Target: a bacterial DUF4886 domain-containing protein.

Target sequence: MSSSPTNILFIGNSYTGRNDLPKLLTQLGASAPKPKQIVTHAIIANGMPLRAHWNKGEAVKAMDELPWDYVVLQEQSTLPLKNAARMHESVRLFDAEIKKRKARTVLYLTWARQDAPERQEQLTQAYTSIAEALGAIVAPVGISWQMALQEKPQLSLHEDDKSHPTILGSYLAACVFYAALFHESPVGLWSAVPDLKEEDARLVQRIAWQAVKSIVEVKGE

Starting minibinder: ERRMTAYGLPYEEDGRYYVLVNVFSRGETVAEIRVEVPGPPDRDSLLAVVLRVARAVLRELER

Here is the predicted structure of the unmutated complex.
Amino acid sequence: MSSSPTNILFIGNSYTGRNDLPKLLTQLGASAPKPKQIVTHAIIANGMPLRAHWNKGEAVKAMDELPWDYVVLQEQSTLPLKNAARMHESVRLFDAEIKKRKARTVLYLTWARQDAPERQEQLTQAYTSIAEALGAIVAPVGISWQMALQEKPQLSLHEDDKSHPTILGSYLAACVFYAALFHESPVGLWSAVPDLKEEDARLVQRIAWQAVKSIVEVKGE
Amino acid sequence: ERRMTAYGLPYEEDGRYYVLVNVFSRGETVAEIRVEVPGPPDRDSLLAVVLRVARAVLRELER
């Protein structure tokens, strides 16, 4: 007997759509010892920031199409660096609509360009600060990429444009989403990914778990 | 009741191992602390370092 599905709506751009990240997540969930049935839909437009998605209205309409458990918000790759306040305004608008529908907001913490790795700290601050303010979930993909490249600098996570993810980059992101949303380790799940070395797939499974577990909330006494 | 979010980034520099811990409260970075560790941390030791630092920062902020 399968459990009831987990319904996940993705709102973003090519960082979400490339290599079909939602499908990679579905495959990971299906491979779990207790299989997760994951239903996904994605509202994707190349280069589009969250504010443009908000203004078009299609993303909010999609929130009514299923009883979503999670709505994943991915901001345009450079806006958190250029104008975090504008990003935060858009995240707050979406978060309010997500909460009205009893879903949970998930922030897709993205990665710095290959040629500007020093920018990761600023990206991470922008996403984690608004997540903390709203009580939203962080999927720390950018942190996991930092950890992966620190351990094995030759991993090919960025495409030749130094920005978009390779299949390994998207697979690592999927592992991070699995870990963050189900609170379970992706280690040992489906790793026979086409066109990837299995040892690299298993490495990034471990790193995804480490990245998710490295984010903690501490409360006062 | 004050709440904080923290994360740790492990790294190696000049043959030594560190964890850079960033701590956020009320939407802002309130601490960035580098901790030297004996070797590359596994998942459990990374978590332990992050929690120890975050709790120390929380105690300072609540004084």

All structures and outcomes described here were predicted by a model, and none was measured.

## Step 1: A6→F

A6→F put an aromatic ring on the binder's first strand. The model could not place the starting design reliably on the target, so A6 had no defined contacts.

Predicted affinity was lower, and the starting design remained the parent, the best design so far. The mutant's placement was also uncertain, leaving the loss unexplained.

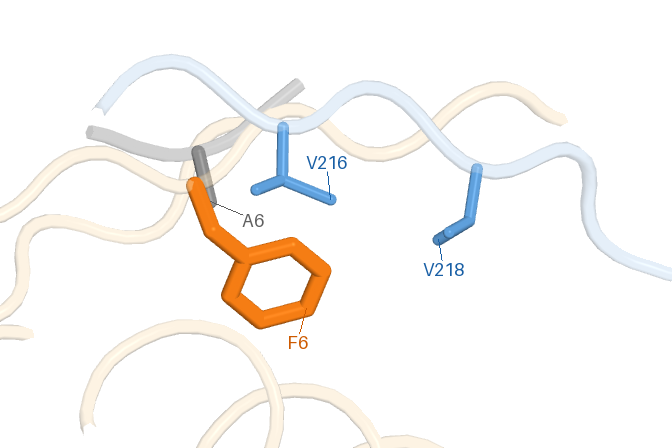
A6→F near target V216 and V218, with the old side chain in gray, the new one in orange and target residues in blue. Dashes in these pictures mark polar contacts in a single prediction; the description keeps to bonds found in a majority of the models.

## Step 2: F24→L, G27→R, L46→Q, L51→F

This step combined F24→L in the binder's second strand, G27→R in the following loop, and L46→Q and L51→F in the helix. None of the old residues had reliable target partners.

The variant was expected to be a weaker binder and was dropped. It still had no settled position, and no single mutation could be blamed.

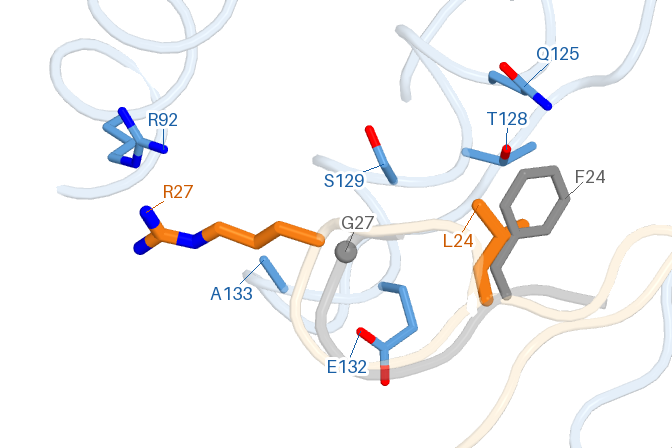
G27→R and F24→L with target R92, Q125, T128, S129, E132 and A133.

## Step 3: T5→L

T5→L replaced a small polar residue on the first strand, its contacts likewise undefined, with a longer hydrophobic one.

The mutation was predicted to boost binding and was kept. The binder now docked with confidence, L5 resting against target T128, E132, I215 and E217. Leucine probably reached far enough to fill the space between a target helix and strand, covering the nonpolar parts of these side chains.

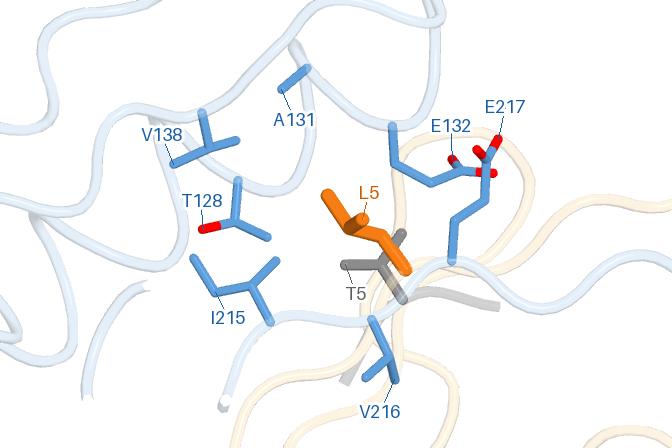
T5→L among target residues including T128, E132, I215 and E217.

## Step 4: L5→V

L5→V shortened the side chain that lay against target T128, E132, I215 and E217.

By the model, this variant was less likely to bind, so L5 stayed. Docking became uncertain again. Valine is hydrophobic but shares threonine's short, β-branched shape, suggesting that the site needed leucine's reach as well as its nonpolar character.

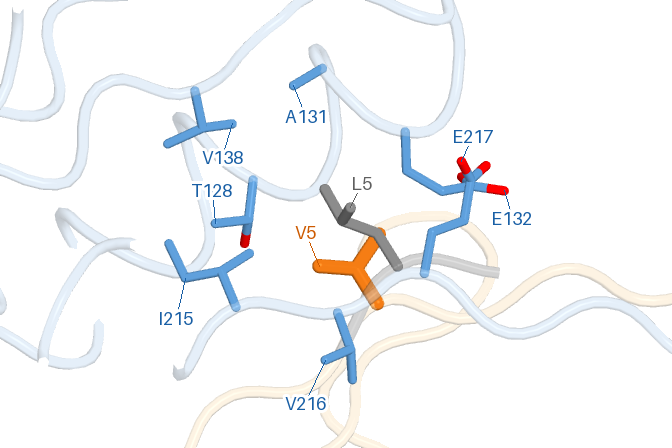
L5→V among target residues including T128, E132, I215 and E217.

## Step 5: M4→A

M4→A trimmed a first-strand residue that met target V218 through both its side chain and a backbone hydrogen bond.

Predicted affinity was about the same, and the parent kept M4. A4 preserved the hydrogen bond but lost the packing, while binder A54 and L58 came against target V218. The backbone seemed to matter more here than the side chain.

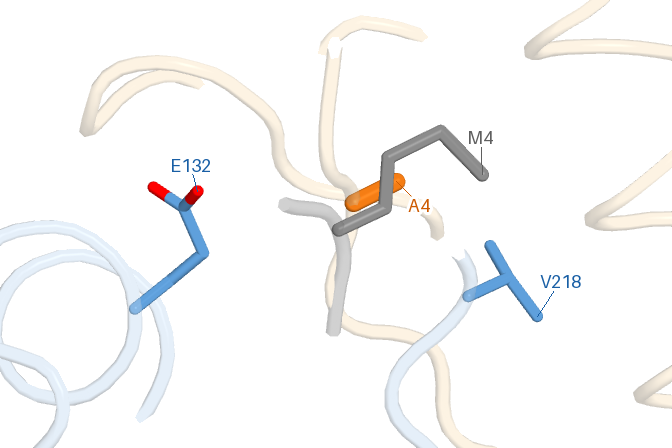
M4→A with target E132 and V218.

## Step 6: N22→Y

N22→Y enlarged a second-strand residue that only grazed target Q125.

The change was expected to hurt and was discarded. Y22 reached target E121, but binder G8 lost its backbone hydrogen bond to target S214, and binder F24 lost contact with target T128 and S129. The ring may have shifted the binder, trading established interactions for a peripheral one.

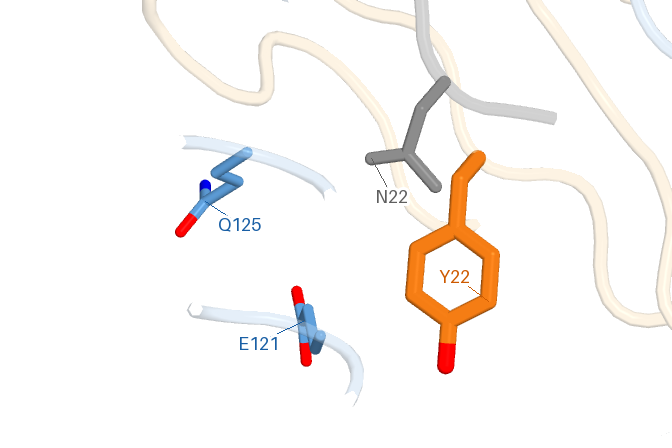
N22→Y with target E121 and Q125.

## Step 7: R43→A

R43→A removed a long, positively charged side chain from the binder's helix, where it leaned on target W209 and K213.

Predicted affinity was far higher, and the variant became the parent. A43 fitted against target W209, Q210 and K213. Binder D44 gained a salt bridge to that lysine and binder L47 packed against it, while binder A54 reached target V218. Binder F24 lost its contact with target S129. Removing arginine probably relieved both crowding and charge repulsion beside the lysine, letting the helix settle.

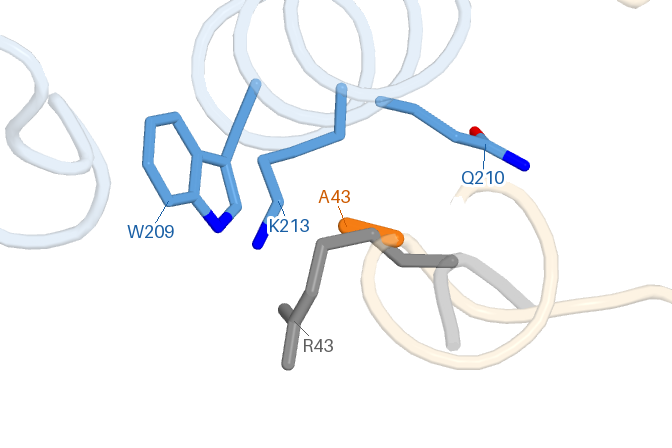
R43→A with target W209, Q210 and K213.

## Step 8: G8→L, L46→F, L47→E, E62→W

G8→L altered a first-strand residue whose backbone bonded to that of target S214. In the helix, L46→F changed a contact with target Q210 and S214, L47→E one with target K213, and E62→W a hydrogen bond to the backbone of target E221.

Together they were predicted to diminish binding sharply, and none was kept. L8 retained the backbone bond, and both it and F46 touched target S214. E47 formed a salt bridge with target K213 and touched V216, while W62 only brushed target E221. However, binder D44 lost its own salt bridge, and binder P41 its backbone hydrogen bond to target Q210. Crowding around the serine or competition for the lysine could have been responsible, but the effects were not separable.

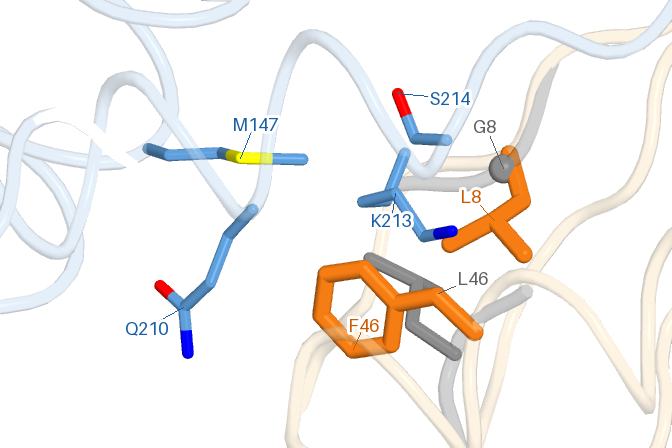
L46→F and G8→L with target M147, Q210, K213 and S214.

## Step 9: T29→M

T29→M replaced a third-strand threonine that hydrogen-bonded to target Q125.

The mutant was expected to be a stronger binder and was carried forward. M29 itself scarcely met the glutamine. Elsewhere, binder L5 gained contact with target A131, binder Y7 with target T128, and binder L9 moved from target Q146 to I143. The local contacts did not explain the gain, though the first strand may have seated better.

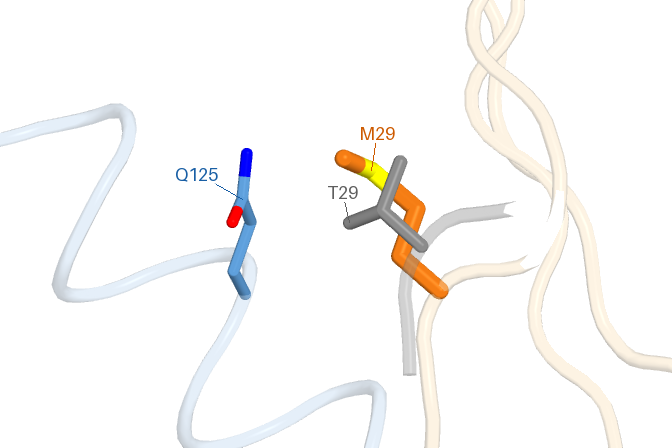
T29→M with target Q125.

## Step 10: M4→H

M4→H put a polar ring where methionine lay against target V218 and paired with its backbone.

The model saw little difference in binding, so the parent stood. H4 kept the backbone bond and added a hydrogen bond to target E132. Losses elsewhere, including the bond from binder P10's backbone to target Q150, may have offset that addition.

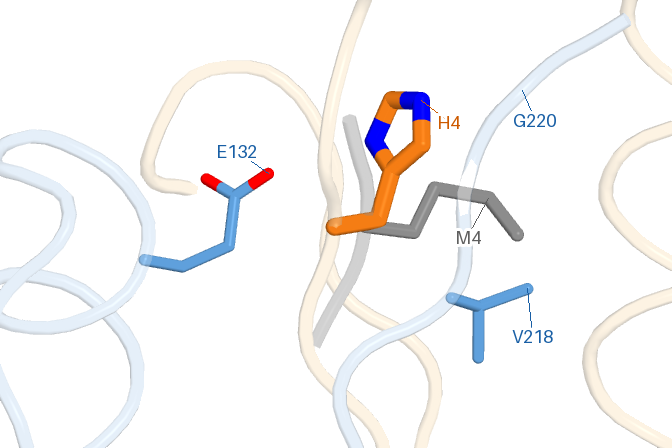
M4→H with target E132, V218 and G220.

## Step 11: G8→K, L46→I, L47→A, L58→Y

G8→K added a long side chain at the backbone pairing with target S214. It came with L46→I, L47→A and L58→Y in the helix. The first of these leucines had touched target Q210 and S214, the second K213 and V216, and the third G220.

This variant was far less likely to bind, by the model, and was set aside. K8 kept the backbone bond and Y58 still met target G220, but I46 and A47 made no consistent contact with the target. Lost helix packing was a plausible cause, although replacing the glycine may also have contributed.

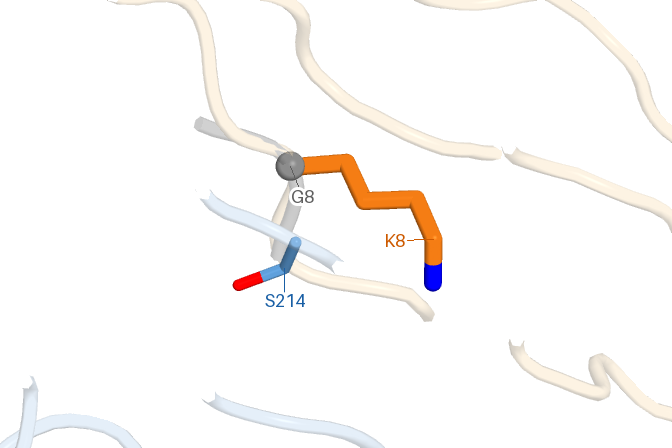
G8→K with target S214.

## Step 12: F24→Y

F24→Y added a hydroxyl to the second-strand ring that lay across the target helix at Q125, T128, S129 and E132.

Predicted affinity fell, and F24 was retained. Y24 touched the same residues, while binder L9 slipped from target I143 back to Q146. The hydroxyl gained no hydrogen bond to the target, so it may have been partly buried without compensation.

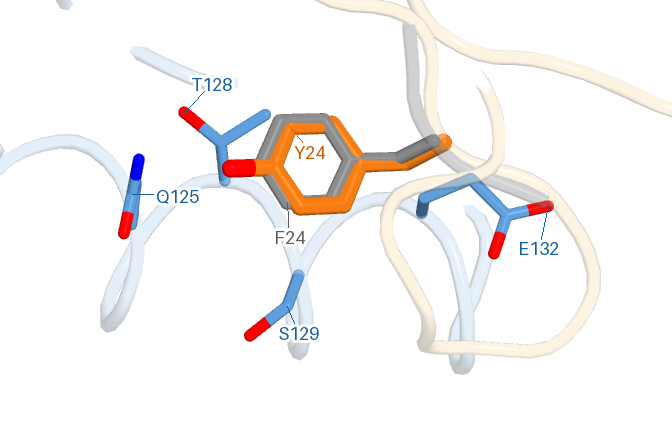
F24→Y with target Q125, T128, S129 and E132.

## Step 13: E1→M

E1→M replaced the binder's N-terminal glutamate, which lightly brushed target K219 and G220.

It was expected neither to help nor to hurt and was not adopted. M1 packed more closely on both residues, but contacts between probably mobile chain ends may be worth little.

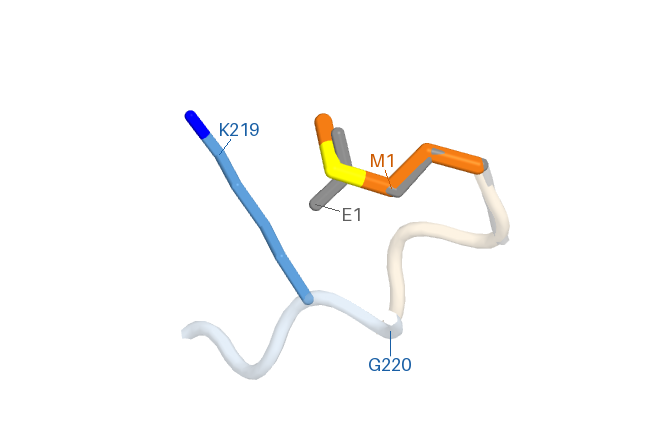
E1→M with target K219 and G220.

## Step 14: E1→M, M4→V, M29→E, L47→H

E1→M returned alongside M4→V, M29→E and L47→H. In the parent, E1 skimmed target K219 and G220, M4 packed and paired with target V218, M29 grazed target Q125, and L47 rested on target K213 and V216.

The combination was predicted to boost binding and became the parent. M1 touched target G220, and V4 kept the backbone bond. E29 hydrogen-bonded to target Q125, while H47 packed on target K213 and bonded to its backbone. Binder R55 and L58 also reached target V218. The new hydrogen bonds or valine's preference for strands could have helped, but none was tested alone.

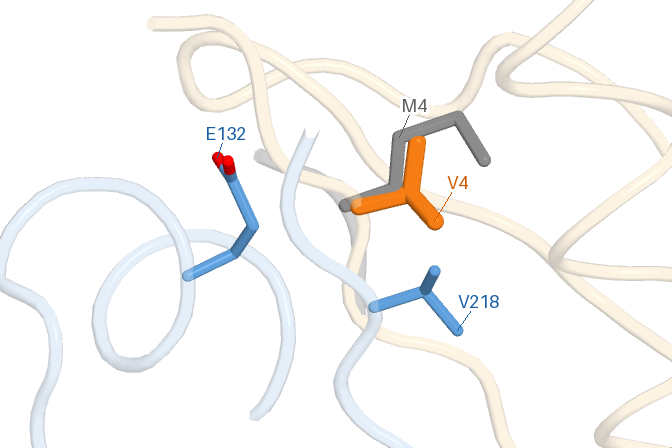
M4→V with target E132 and V218.

## Step 15: M1→E

M1→E restored glutamate where methionine lay against target G220.

Predicted affinity hardly moved, and the parent kept M1. E1 again only skimmed target K219 and G220. This suggested that the gain in step 14 had come from among the other three mutations.

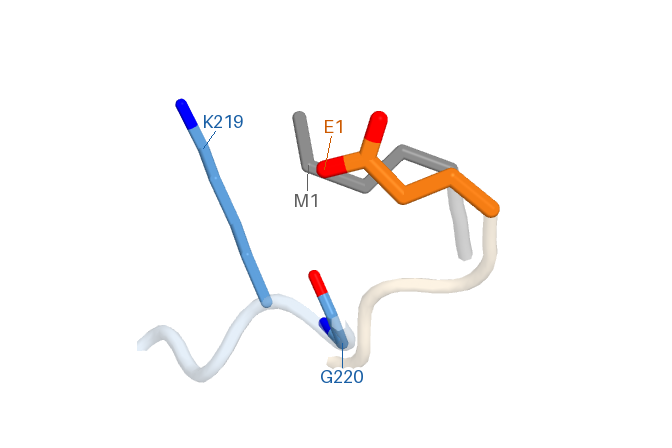
M1→E with target K219 and G220.

## What the predictions favor

The best design was the variant from step 14: MRRVLAYGLPYEEDGRYYVLVNVFSRGEEVAEIRVEVPGPPDADSLHAVVLRVARAVLRELER

It differed from the start by E1→M, M4→V, T5→L, T29→E, R43→A and L47→H. Its predicted affinity was far higher, and its interface was modelled with confidence.

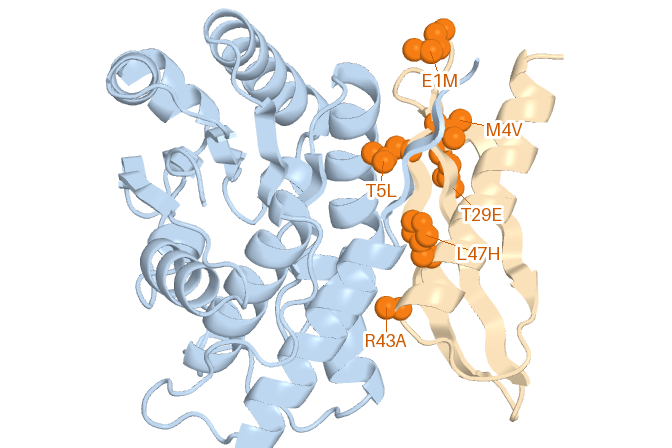
The final complex, with the target in pale blue, the binder in pale orange and side chains that differ from the start as orange spheres.

The predictions favored a binder that paired edge to edge with the target's C-terminal strand, joining the backbones of binder residues 2, 4, 6 and 8 to target G220, V218, V216 and S214. Position 5 needed leucine's reach toward target T128, A131, E132 and E217, where threonine and valine fared worse. Phenylalanine was preferred to tyrosine at binder position 24, against the target helix. Binder positions 1 and 4 tolerated varied side chains.

On the binder's helix, the model favored a small, uncharged residue at 43 beside target W209 and K213. The best design also engaged that lysine through binder D44 and H47, set binder L46 against target Q210 and S214, and covered target V216 with the hydrophobic binder residues V50 and L51.

The predictions argued against arginine at binder position 43 and the aromatic rings tried at 6 and 22. Replacing binder G8 or L46 also looked risky, although both were changed only alongside other mutations.